An antibody Fv against a bacterial ABM domain-containing protein

The starting design was an antibody Fv that sat across a helix of a bacterial ABM domain-containing protein, with its heavy chain (HC) reaching onto the neighboring strands and its light chain (LC) covering the helix's far end. All the complexes here were modeled, and every binding outcome is a prediction from those models rather than a measurement.

Target: MSYKVVLVFDLVQGMADEELRRSQEDGSFPNLLAAQPGFREFELVKVNESKTLSIQTWETEKDWWQALETVRQQAASTAADPPRENILISRDFLGGWVKAHRAVGG

Starting design: VH: QVQLVQSGAEVKKPGSSVKVSCKASGYTFTFPGINWVRQAPGQGLEWMGRVFLDSGETDYAEKFKKRVTITADKSTSTAYMELSSLRSEDTAVYYCARTDLDYFDFAYWGQGTLVTVSS VL: EIVLTQSPDFQSVTPKEKVTITCSANSALAFVYWYQQKPDQSPKLWVHGDNSLASGVPSRFSGSGSGTDFTLTINSLEAEDAATYYCHHVLQGSTTFGGGTKVEIK

Co-folded model of the target and the binder:
Amino acid sequence: MSYKVVLVFDLVQGMADEELRRSQEDGSFPNLLAAQPGFREFELVKVNESKTLSIQTWETEKDWWQALETVRQQAASTAADPPRENILISRDFLGGWVKAHRAVGG
Amino acid sequence: QVQLVQSGAEVKKPGSSVKVSCKASGYTFTFPGINWVRQAPGQGLEWMGRVFLDSGETDYAEKFKKRVTITADKSTSTAYMELSSLRSEDTAVYYCARTDLDYFDFAYWGQGTLVTVSS
Amino acid sequence: EIVLTQSPDFQSVTPKEKVTITCSANSALAFVYWYQQKPDQSPKLWVHGDNSLASGVPSRFSGSGSGTDFTLTINSLEAEDAATYYCHHVLQGSTTFGGGTKVEIK
């Protein structure tokens, strides 16, 4: 059984591609999460020019919260100053347990 | 607005158990769990454990692991902390607390529940 | 196991003077949180891990430090600042409070 997390990012108009670019850098938040215990996978999705999603799969709910907590502390210790423009307007979080699963070829 | 409301004060005899409730309201869809912290008279804060309301998963401090049971009822958004084999040194105010989603500090605290253990 | 040691345990300080509270960790941490507690009240979040002040906290408070040594400072003590202050650290289910520092008005 796995835990799904969907983060929804509302961005400054026209900044979706820039957010996706930043998300793929070494030391980016998604890449730091991917190194944490219980991480399974993520997908980054462009919804439109001002909105992106991060869709993640974790072994458990606790693994997700502990990973987020750890990564925020890692980011704080490496981010001596904010070197660039903030393009995030707001962020929403949805999480839940997978209750149904369908495998192709199964 | 997030609020944490705890059950009322209790007086218990040594060897018995106590179960304190913590009802969350103003609940967002998910959050990183309800923590339990106690404070004996004139003493500091001591973390006991936590529970995640959606999954019921728990973490316990080693000191309390054998005597504490923390549970959740997500239909009522309520967490419970049960401490067994009570002793006089368990006399304390018991708090529930919830983390902030952005900072992970304990941003929201219940009002506290005084548990007095006396013969 | 993370241990947080606060110093001093107790301070009696003349109004308008500077108060310094230290929190020392037995291993390097990215940050600590600070709480204020008045008698017969629940603790209140006072300073976030990034040293920003919680809502409603006066600007005379500041947090600082890195590694193993962290400081909460009150630049000019006011009567309403008489309280006990706690540092706090959370990482991957490990949760530790400092022993507290009681501040009184002299």
């Amino acid at each position: 059984m796995s835990y799904k997390v969907v983060l929804v990012f509302d961005l400054v108009q026209g900044m979706a591609d820039e957010e996706l670019r930043r998300s793929q850098e070494d030391g980016s938040f998604p890449n730091l999460l991917a190194a944490q215990p219980g991480f399974r996978e993520f997908e980054l999705v462009k919804v439109n020019e001002s909105k992106t999603l991060s869709i993640q799969t974790w072994e458990t709910e606790k693994d997700w919260w502990q990973a987020l907590e750890t990564v925020r502390q890692q980011a704080a210790s490496t981010a001596a100053d904010p070197p660039r423009e903030n393009i995030l307007i707001s962020r929403d979080f949805l999480g839940g347990w997978v209750k149904a699963h369908r495998a192709v070829g199964g | 607005q997030v609020q944490l409301v705890q059950s009322g004060a209790e007086v218990k005899k040594p060897g018995s158990s106590v179960k304190v409730s913590c009802k969350a309201s103003g609940y967002t869809f998910t959050f990183p769990g309800i923590n339990w912290v106690r404070q004996a008279p004139g003493q500091g804060l001591e973390w006991m454990g936590r529970v995640f309301l959606d999954s019921g998963e728990t973490d316990y401090a080693e000191k309390f692991k054998k005597r504490v049971t923390i549970t959740a009822d997500k239909s009522t958004s309520t967490a419970y902390m049960e401490l067994s084999s009570l002793r006089s040194e368990d006399t304390a105010v018991y708090y529930c607390a919830r983390t902030d989603l952005d900072y992970f500090d304990f941003a929201y605290w219940g009002q506290g529940t005084l548990v007095t253990v006396s013969s | 196991e993370i241990v947080l040691t606060q110093s001093p345990d107790f301070q009696s300080v003349t109004p308008k003077e500077k108060v310094t509270i230290t929190c020392s960790a037995n291993s390097a941490l990215a940050f600590v949180y600070w709480y204020q507690q008045k008698p017969d009240q629940s603790p209140k979040l006072w300073v976030h891990g990034d040293n920003s002040l919680a809502s409603g906290v006066p600007s005379r408070f500041s947090g600082s430090g890195s590694g193993t040594d962290f400081t909460l400072t009150i630049n000019s003590l006011e009567a309403e600042d008489a309280a006990t202050y706690y540092c706090h650290h959370v990482l991957q289910g490990s949760t530790t409070f400092g022993g507290g520092t009681k501040v009184e008005i002299k």

Binder residues are labeled HC or LC and numbered sequentially along each chain; unlabeled residues are the target's. HC CDR2 met the charged start of the helix at Glu61 and Lys62, HC CDR3 lay against Trp65 and Leu68, and HC CDR1 touched the strand residues Phe93 and Leu94. The LC contacts ran from Glu69 to Ala76. Each round was compared with the reference, the best design up to that point.

The first round changed HC Phe104 to Leu, and predicted affinity was higher. Leucine kept the ring's contacts with Trp65, Leu68, Glu69 and Arg72, while HC Arg50 gained a salt bridge to Glu69 and a backbone hydrogen bond to Gln73 passed from LC Val90 to LC Ala30. The smaller side chain may have let the Fv settle better against the helix. This became the reference.

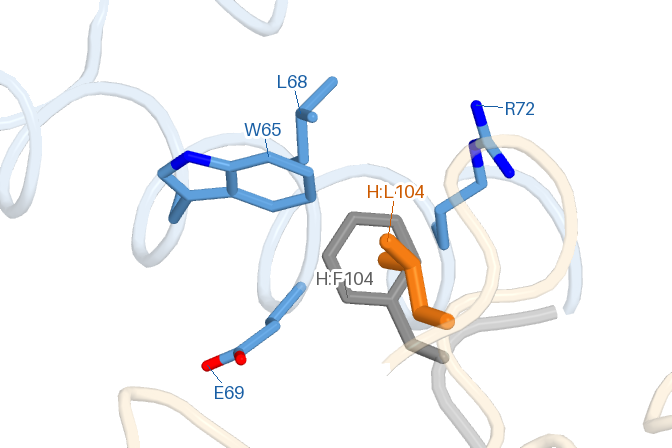
HC Phe104 to Leu beside Trp65, Leu68, Glu69 and Arg72, with the old side chain gray, the new one orange and target residues blue. These views use one predicted model apiece and draw its polar contacts as dashes; the description keeps to bonds found in a majority of the models.

HC Arg50 to Phe, together with HC Leu104 to Ile, gave much lower predicted affinity. The variant could not be placed reliably on the target. Phenylalanine cannot form the salt bridge to Glu69, and isoleucine branches closer to the backbone than leucine, so either could have been responsible.

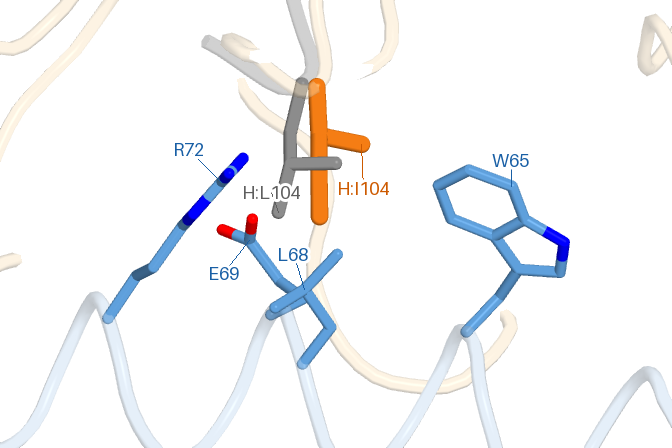
HC Leu104 to Ile beside Trp65, Leu68, Glu69 and Arg72.

With HC Ser55 to Asn alone, predicted affinity was far lower, and no dependable binding mode emerged. The serine had hydrogen-bonded to Glu61 through both backbone and hydroxyl while resting against Trp97. A longer amide probably could not fit that arrangement.

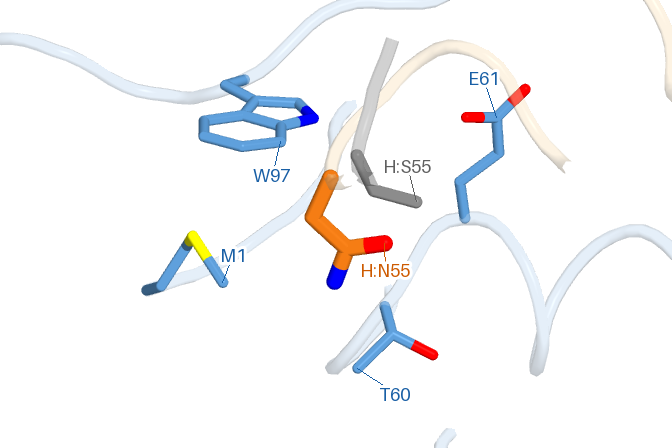
HC Ser55 to Asn near Thr60, Glu61 and Trp97.

LC Phe31 to Trp left predicted affinity about the same. The indole still lay on Arg72 and Ala76 but gave up Gln73, so the larger ring offered no evident advantage. The reference kept phenylalanine.

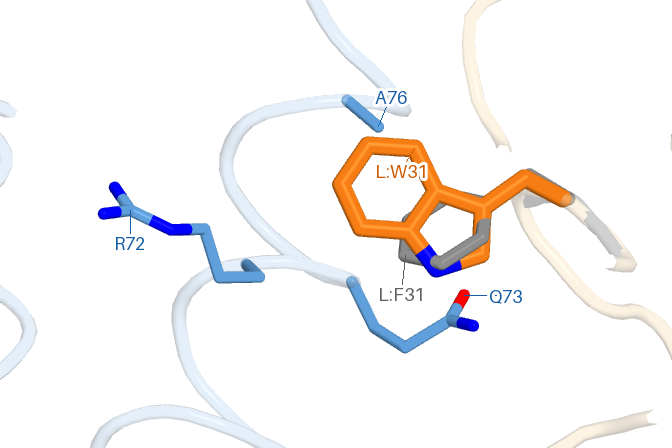
LC Phe31 to Trp beside Arg72, Gln73 and Ala76.

Next came HC Gly33 to Pro with HC Leu101 to Phe, and predicted affinity rose. Proline touched Trp65, where glycine had made no steady contact. The leucine had reached Trp65 and Phe93; phenylalanine added Leu7, Trp64, Leu68 and Arg91, occupying a largely hydrophobic pocket between helix and sheet. That is an appealing explanation, although neither substitution was tested alone. Both were carried forward.

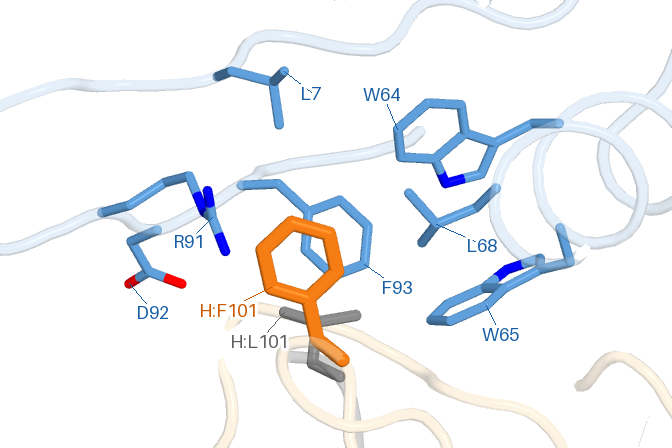
HC Leu101 to Phe among Leu7, Trp64, Trp65, Leu68, Arg91 and Phe93.

HC Pro32 to Tyr and LC Gln92 to Lys together raised predicted affinity. Tyrosine extended the proline's Trp65 contact to Phe93, while HC Phe31 gained Leu94 and HC Asp54 hydrogen-bonded to the Trp97 backbone. Lysine kept the backbone hydrogen bond to Glu69 but lost the bond to Thr70. Its charge may suit the neighborhood of Glu69, though no salt bridge appeared. The pair joined the reference.

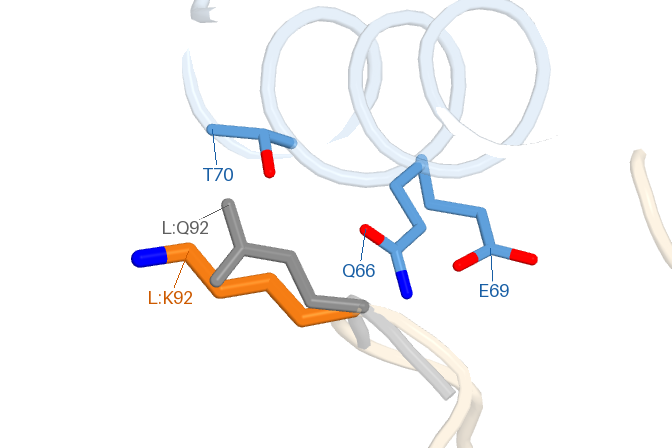
LC Gln92 to Lys near Gln66, Glu69 and Thr70.

Combining HC Asp59 to Ser with HC Leu104 to Tyr made predicted affinity much lower. Serine gave up the salt bridge to Lys62 and only grazed that residue. Tyrosine hydrogen-bonded to Glu69 and the Trp65 backbone but lost Arg72, and HC Glu57 lost its bond to Thr60. The new hydrogen bonds apparently could not offset the missing charge pair, the return to a bulky ring, or both.

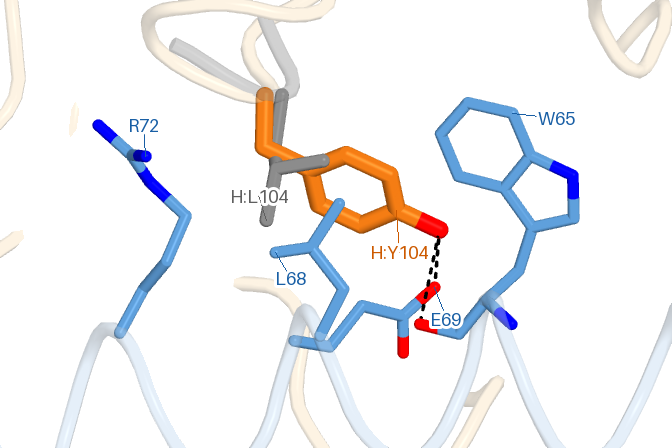
HC Leu104 to Tyr beside Trp65, Leu68, Glu69 and Arg72.

After HC Tyr32 to His and HC Phe52 to Val, predicted affinity fell sharply, and the Fv's placement became uncertain. Both original rings had lain against Trp65, with HC Phe52 also covering Glu61 and Lys62. Smaller replacements plausibly left this patch poorly filled.

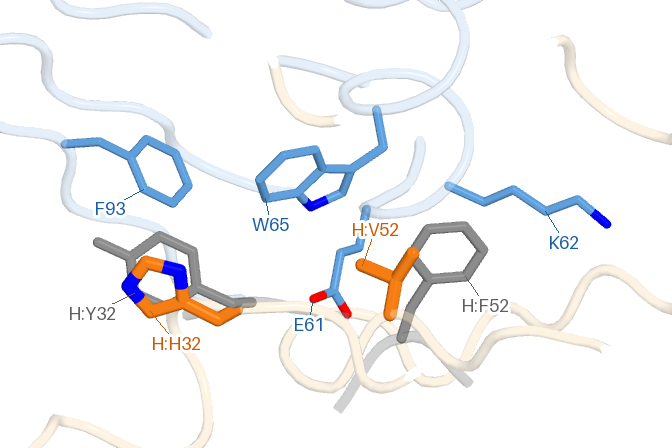
HC Tyr32 to His and HC Phe52 to Val, placed on the reference pose near Glu61, Lys62, Trp65 and Phe93.

HC Pro33 to Leu with HC Arg50 to Asn also gave far lower predicted affinity, without a trustworthy complex. Leucine may have crowded Trp65, and the short, neutral asparagine could not replace the salt bridge to Glu69. Both variants lacking HC Arg50 had now fared badly, though each carried a second substitution.

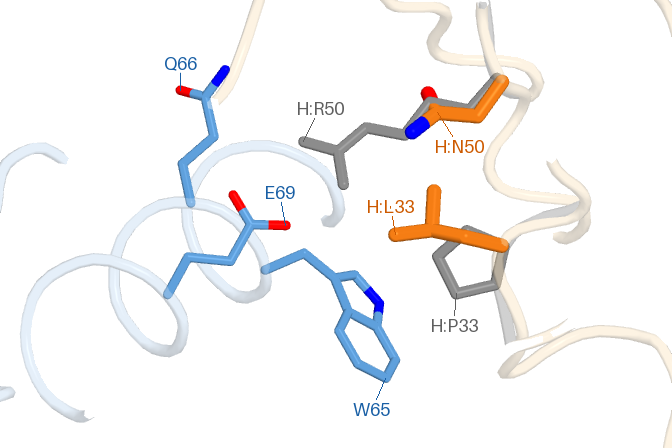
HC Pro33 to Leu and HC Arg50 to Asn, placed on the reference pose near Trp65, Gln66 and Glu69.

The tenth round paired HC Tyr32 to Trp with LC Gly93 to Glu, and predicted affinity was lower. Tryptophan met Trp65 and Phe93 as tyrosine had, and glutamate, like glycine, only brushed the helix. Elsewhere, HC Asp54 and HC Ser55 no longer rested against Trp97, and HC Thr99 lost Trp65, suggesting a small shift in the HC's seating.

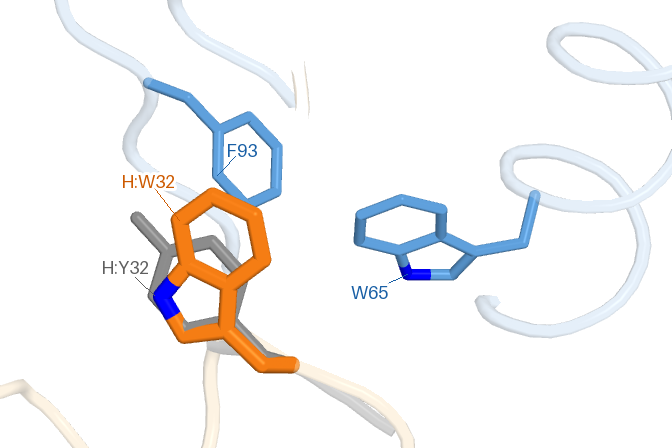
HC Tyr32 to Trp beside Trp65 and Phe93.

HC Tyr32 to Trp, this time with HC Leu53 to Phe, again lowered predicted affinity. Tryptophan found no new partners, and HC position 53 stayed at the fringe of Glu61. The contacts do not explain the drop, but the shared substitution casts suspicion on the indole's bulk.

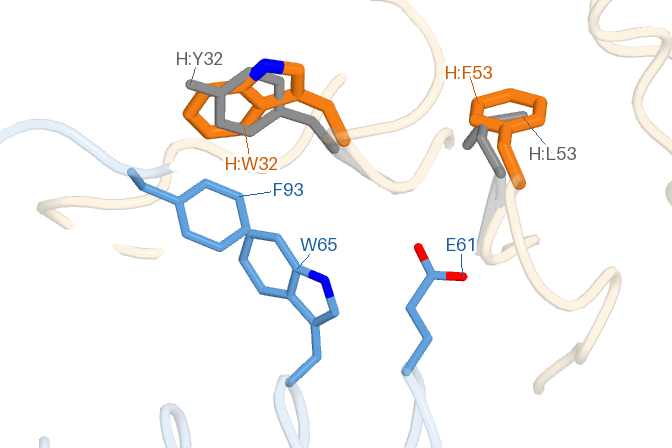
HC Tyr32 to Trp and HC Leu53 to Phe near Glu61, Trp65 and Phe93.

HC Phe31 to Leu and LC Ala30 to Gly yielded higher predicted affinity. Leucine covered the same strand residues, Phe93, Leu94 and Gly95. Glycine traded alanine's nonpolar contact with Gln73 for a backbone hydrogen bond, and LC Phe31 gained one to Gln73 too. Losing the methyl group may have let the backbone approach more favorably, though the two effects cannot be separated. Both substitutions were kept.

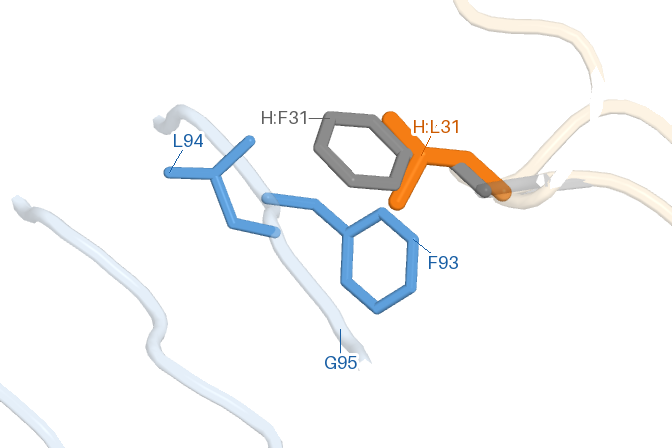
HC Phe31 to Leu against Phe93, Leu94 and Gly95.

With HC Pro33 to Asp and HC Phe101 to Asp, predicted affinity was far lower. No convincing complex was obtained. The pair put carboxylates where nonpolar rings had met Trp65 and the adjoining pocket, and burying those charges would probably be costly even with Arg91 nearby.

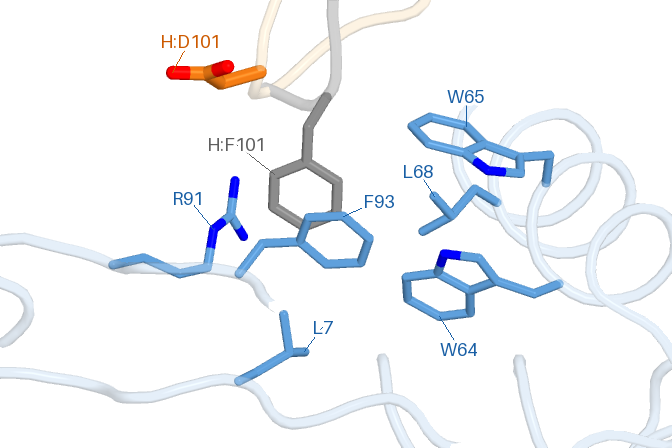
HC Phe101 to Asp, placed on the reference pose among Leu7, Trp64, Trp65, Leu68, Arg91 and Phe93.

HC Phe52 to Ala by itself sharply lowered predicted affinity and left the binding mode unresolved. A methyl group cannot span Glu61, Lys62 and Trp65 as the ring had. This isolated the importance of HC Phe52 and suggested that the earlier valine had been damaging too.

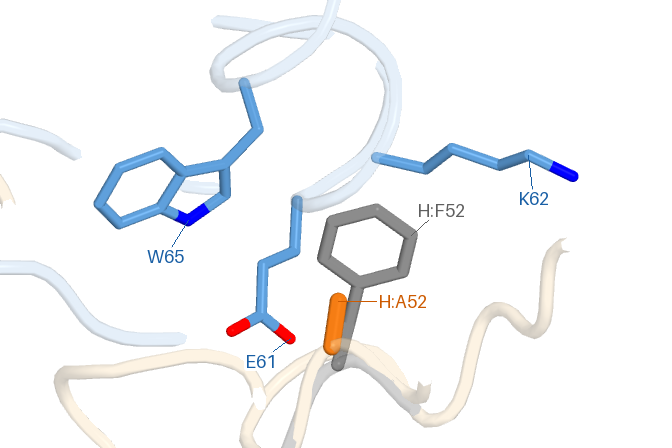
HC Phe52 to Ala, placed on the reference pose beside Glu61, Lys62 and Trp65.

HC Asp102 to Glu made little difference to predicted affinity. The salt bridge to Arg91 and the backbone hydrogen bond to Arg72 both survived, with some extra packing against Arg91. Either acid seemed to serve, and aspartate stayed.

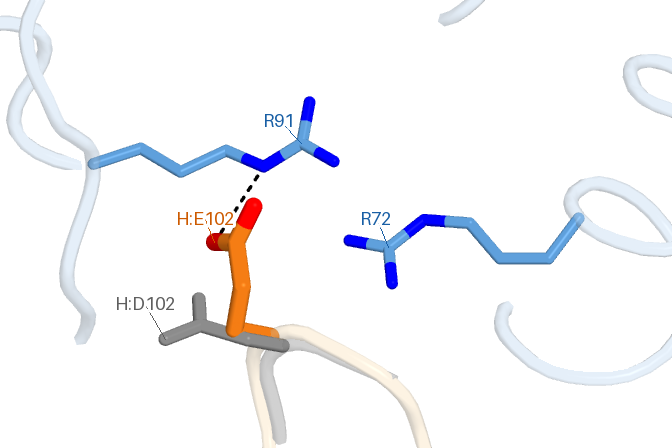
HC Asp102 to Glu near Arg72 and Arg91.

Following LC Phe31 to Glu, predicted affinity was essentially unchanged. Glutamate kept the Arg72 contact and the backbone bond to Gln73, but no longer lay against Gln73 or Ala76. As with tryptophan, side-chain identity seemed to matter little here, and the substitution was not adopted.

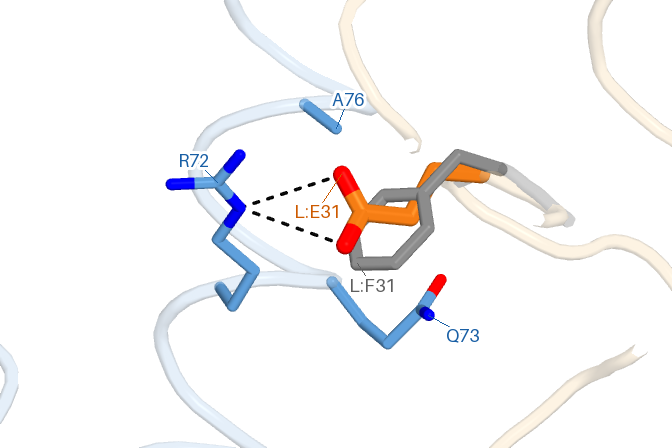
LC Phe31 to Glu beside Arg72, Gln73 and Ala76.

HC Tyr32 to Leu gave predicted affinity comparable to the reference. Leucine touched Trp65 and Phe93, whereas tyrosine by now touched only Trp65; elsewhere, HC Lys74 came close to the like-charged Lys99. An aromatic ring appeared unnecessary, though tyrosine was retained.

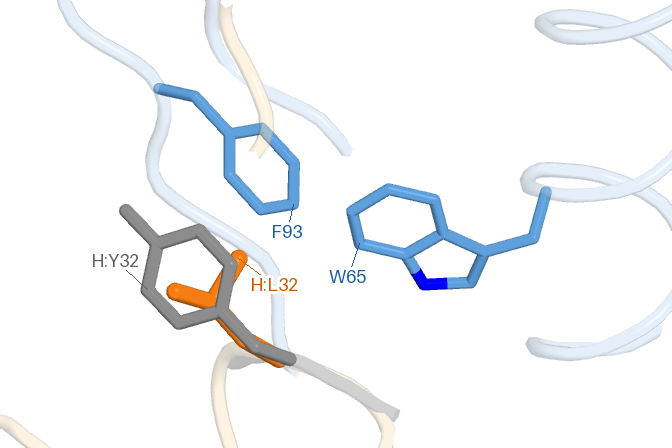
HC Tyr32 to Leu beside Trp65 and Phe93.

LC Leu29 to Val with LC Gly30 to Pro lowered predicted affinity. Valine lost the leucine's marginal contacts. Proline lay against Gln73 and Ala76, but the backbone bonds from LC positions 30 and 31 to Gln73 vanished, and a new one from LC Val90 apparently did not compensate. Proline has no amide hydrogen and restricts the backbone, which may explain this.

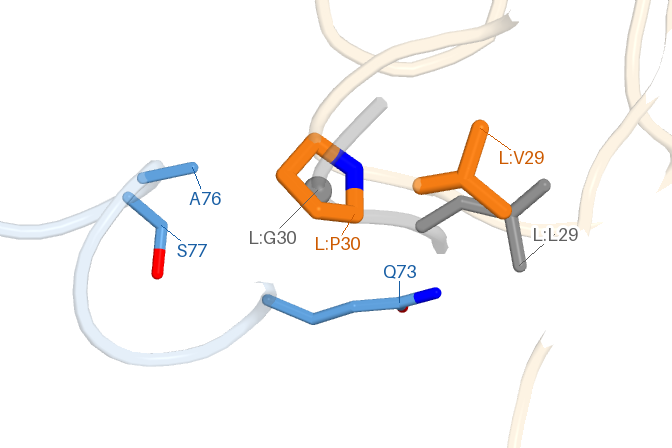
LC Leu29 to Val and LC Gly30 to Pro near Gln73, Ala76 and Ser77.

The best design overall was the reference from the twelfth round, with much higher predicted affinity than the start and a confidently modeled interface. It carried HC Leu31, HC Tyr32, HC Pro33, HC Phe101, HC Leu104, LC Gly30 and LC Lys92.

Final design: VH: QVQLVQSGAEVKKPGSSVKVSCKASGYTFTLYPINWVRQAPGQGLEWMGRVFLDSGETDYAEKFKKRVTITADKSTSTAYMELSSLRSEDTAVYYCARTDFDYLDFAYWGQGTLVTVSS VL: EIVLTQSPDFQSVTPKEKVTITCSANSALGFVYWYQQKPDQSPKLWVHGDNSLASGVPSRFSGSGSGTDFTLTINSLEAEDAATYYCHHVLKGSTTFGGGTKVEIK

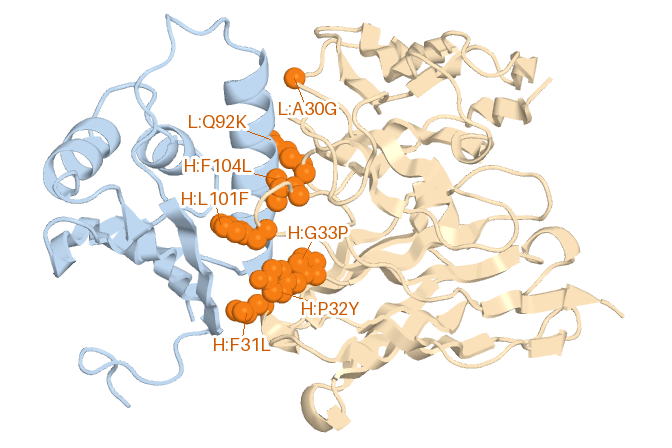
The final complex, with the target pale blue, the binder pale orange and side chains that differ from the start as orange spheres.

For this target, the predictions favor a nonpolar core around Trp65: phenylalanine at HC 52, phenylalanine at HC 101 reaching toward Leu7, Trp64 and Phe93, proline at HC 33, and leucine rather than phenylalanine at HC 104. Tyrosine or leucine suits HC 32, and leucine at HC 31 suffices to cover the strand. Around that core, the favored designs paired HC Arg50 with Glu69, HC Asp59 with Lys62 and an acid at HC 102 with Arg91. They also kept a small serine at HC 55 beside Glu61, and a glycine at LC 30 whose backbone could bond to Gln73, while LC 31 tolerated very different side chains. The predictions argue against shrinking HC 52 or putting asparagine at HC 55. Less firmly, since these came in pairs, they disfavor charges in the core, broken salt bridges, tryptophan at HC 32 and proline at LC 30.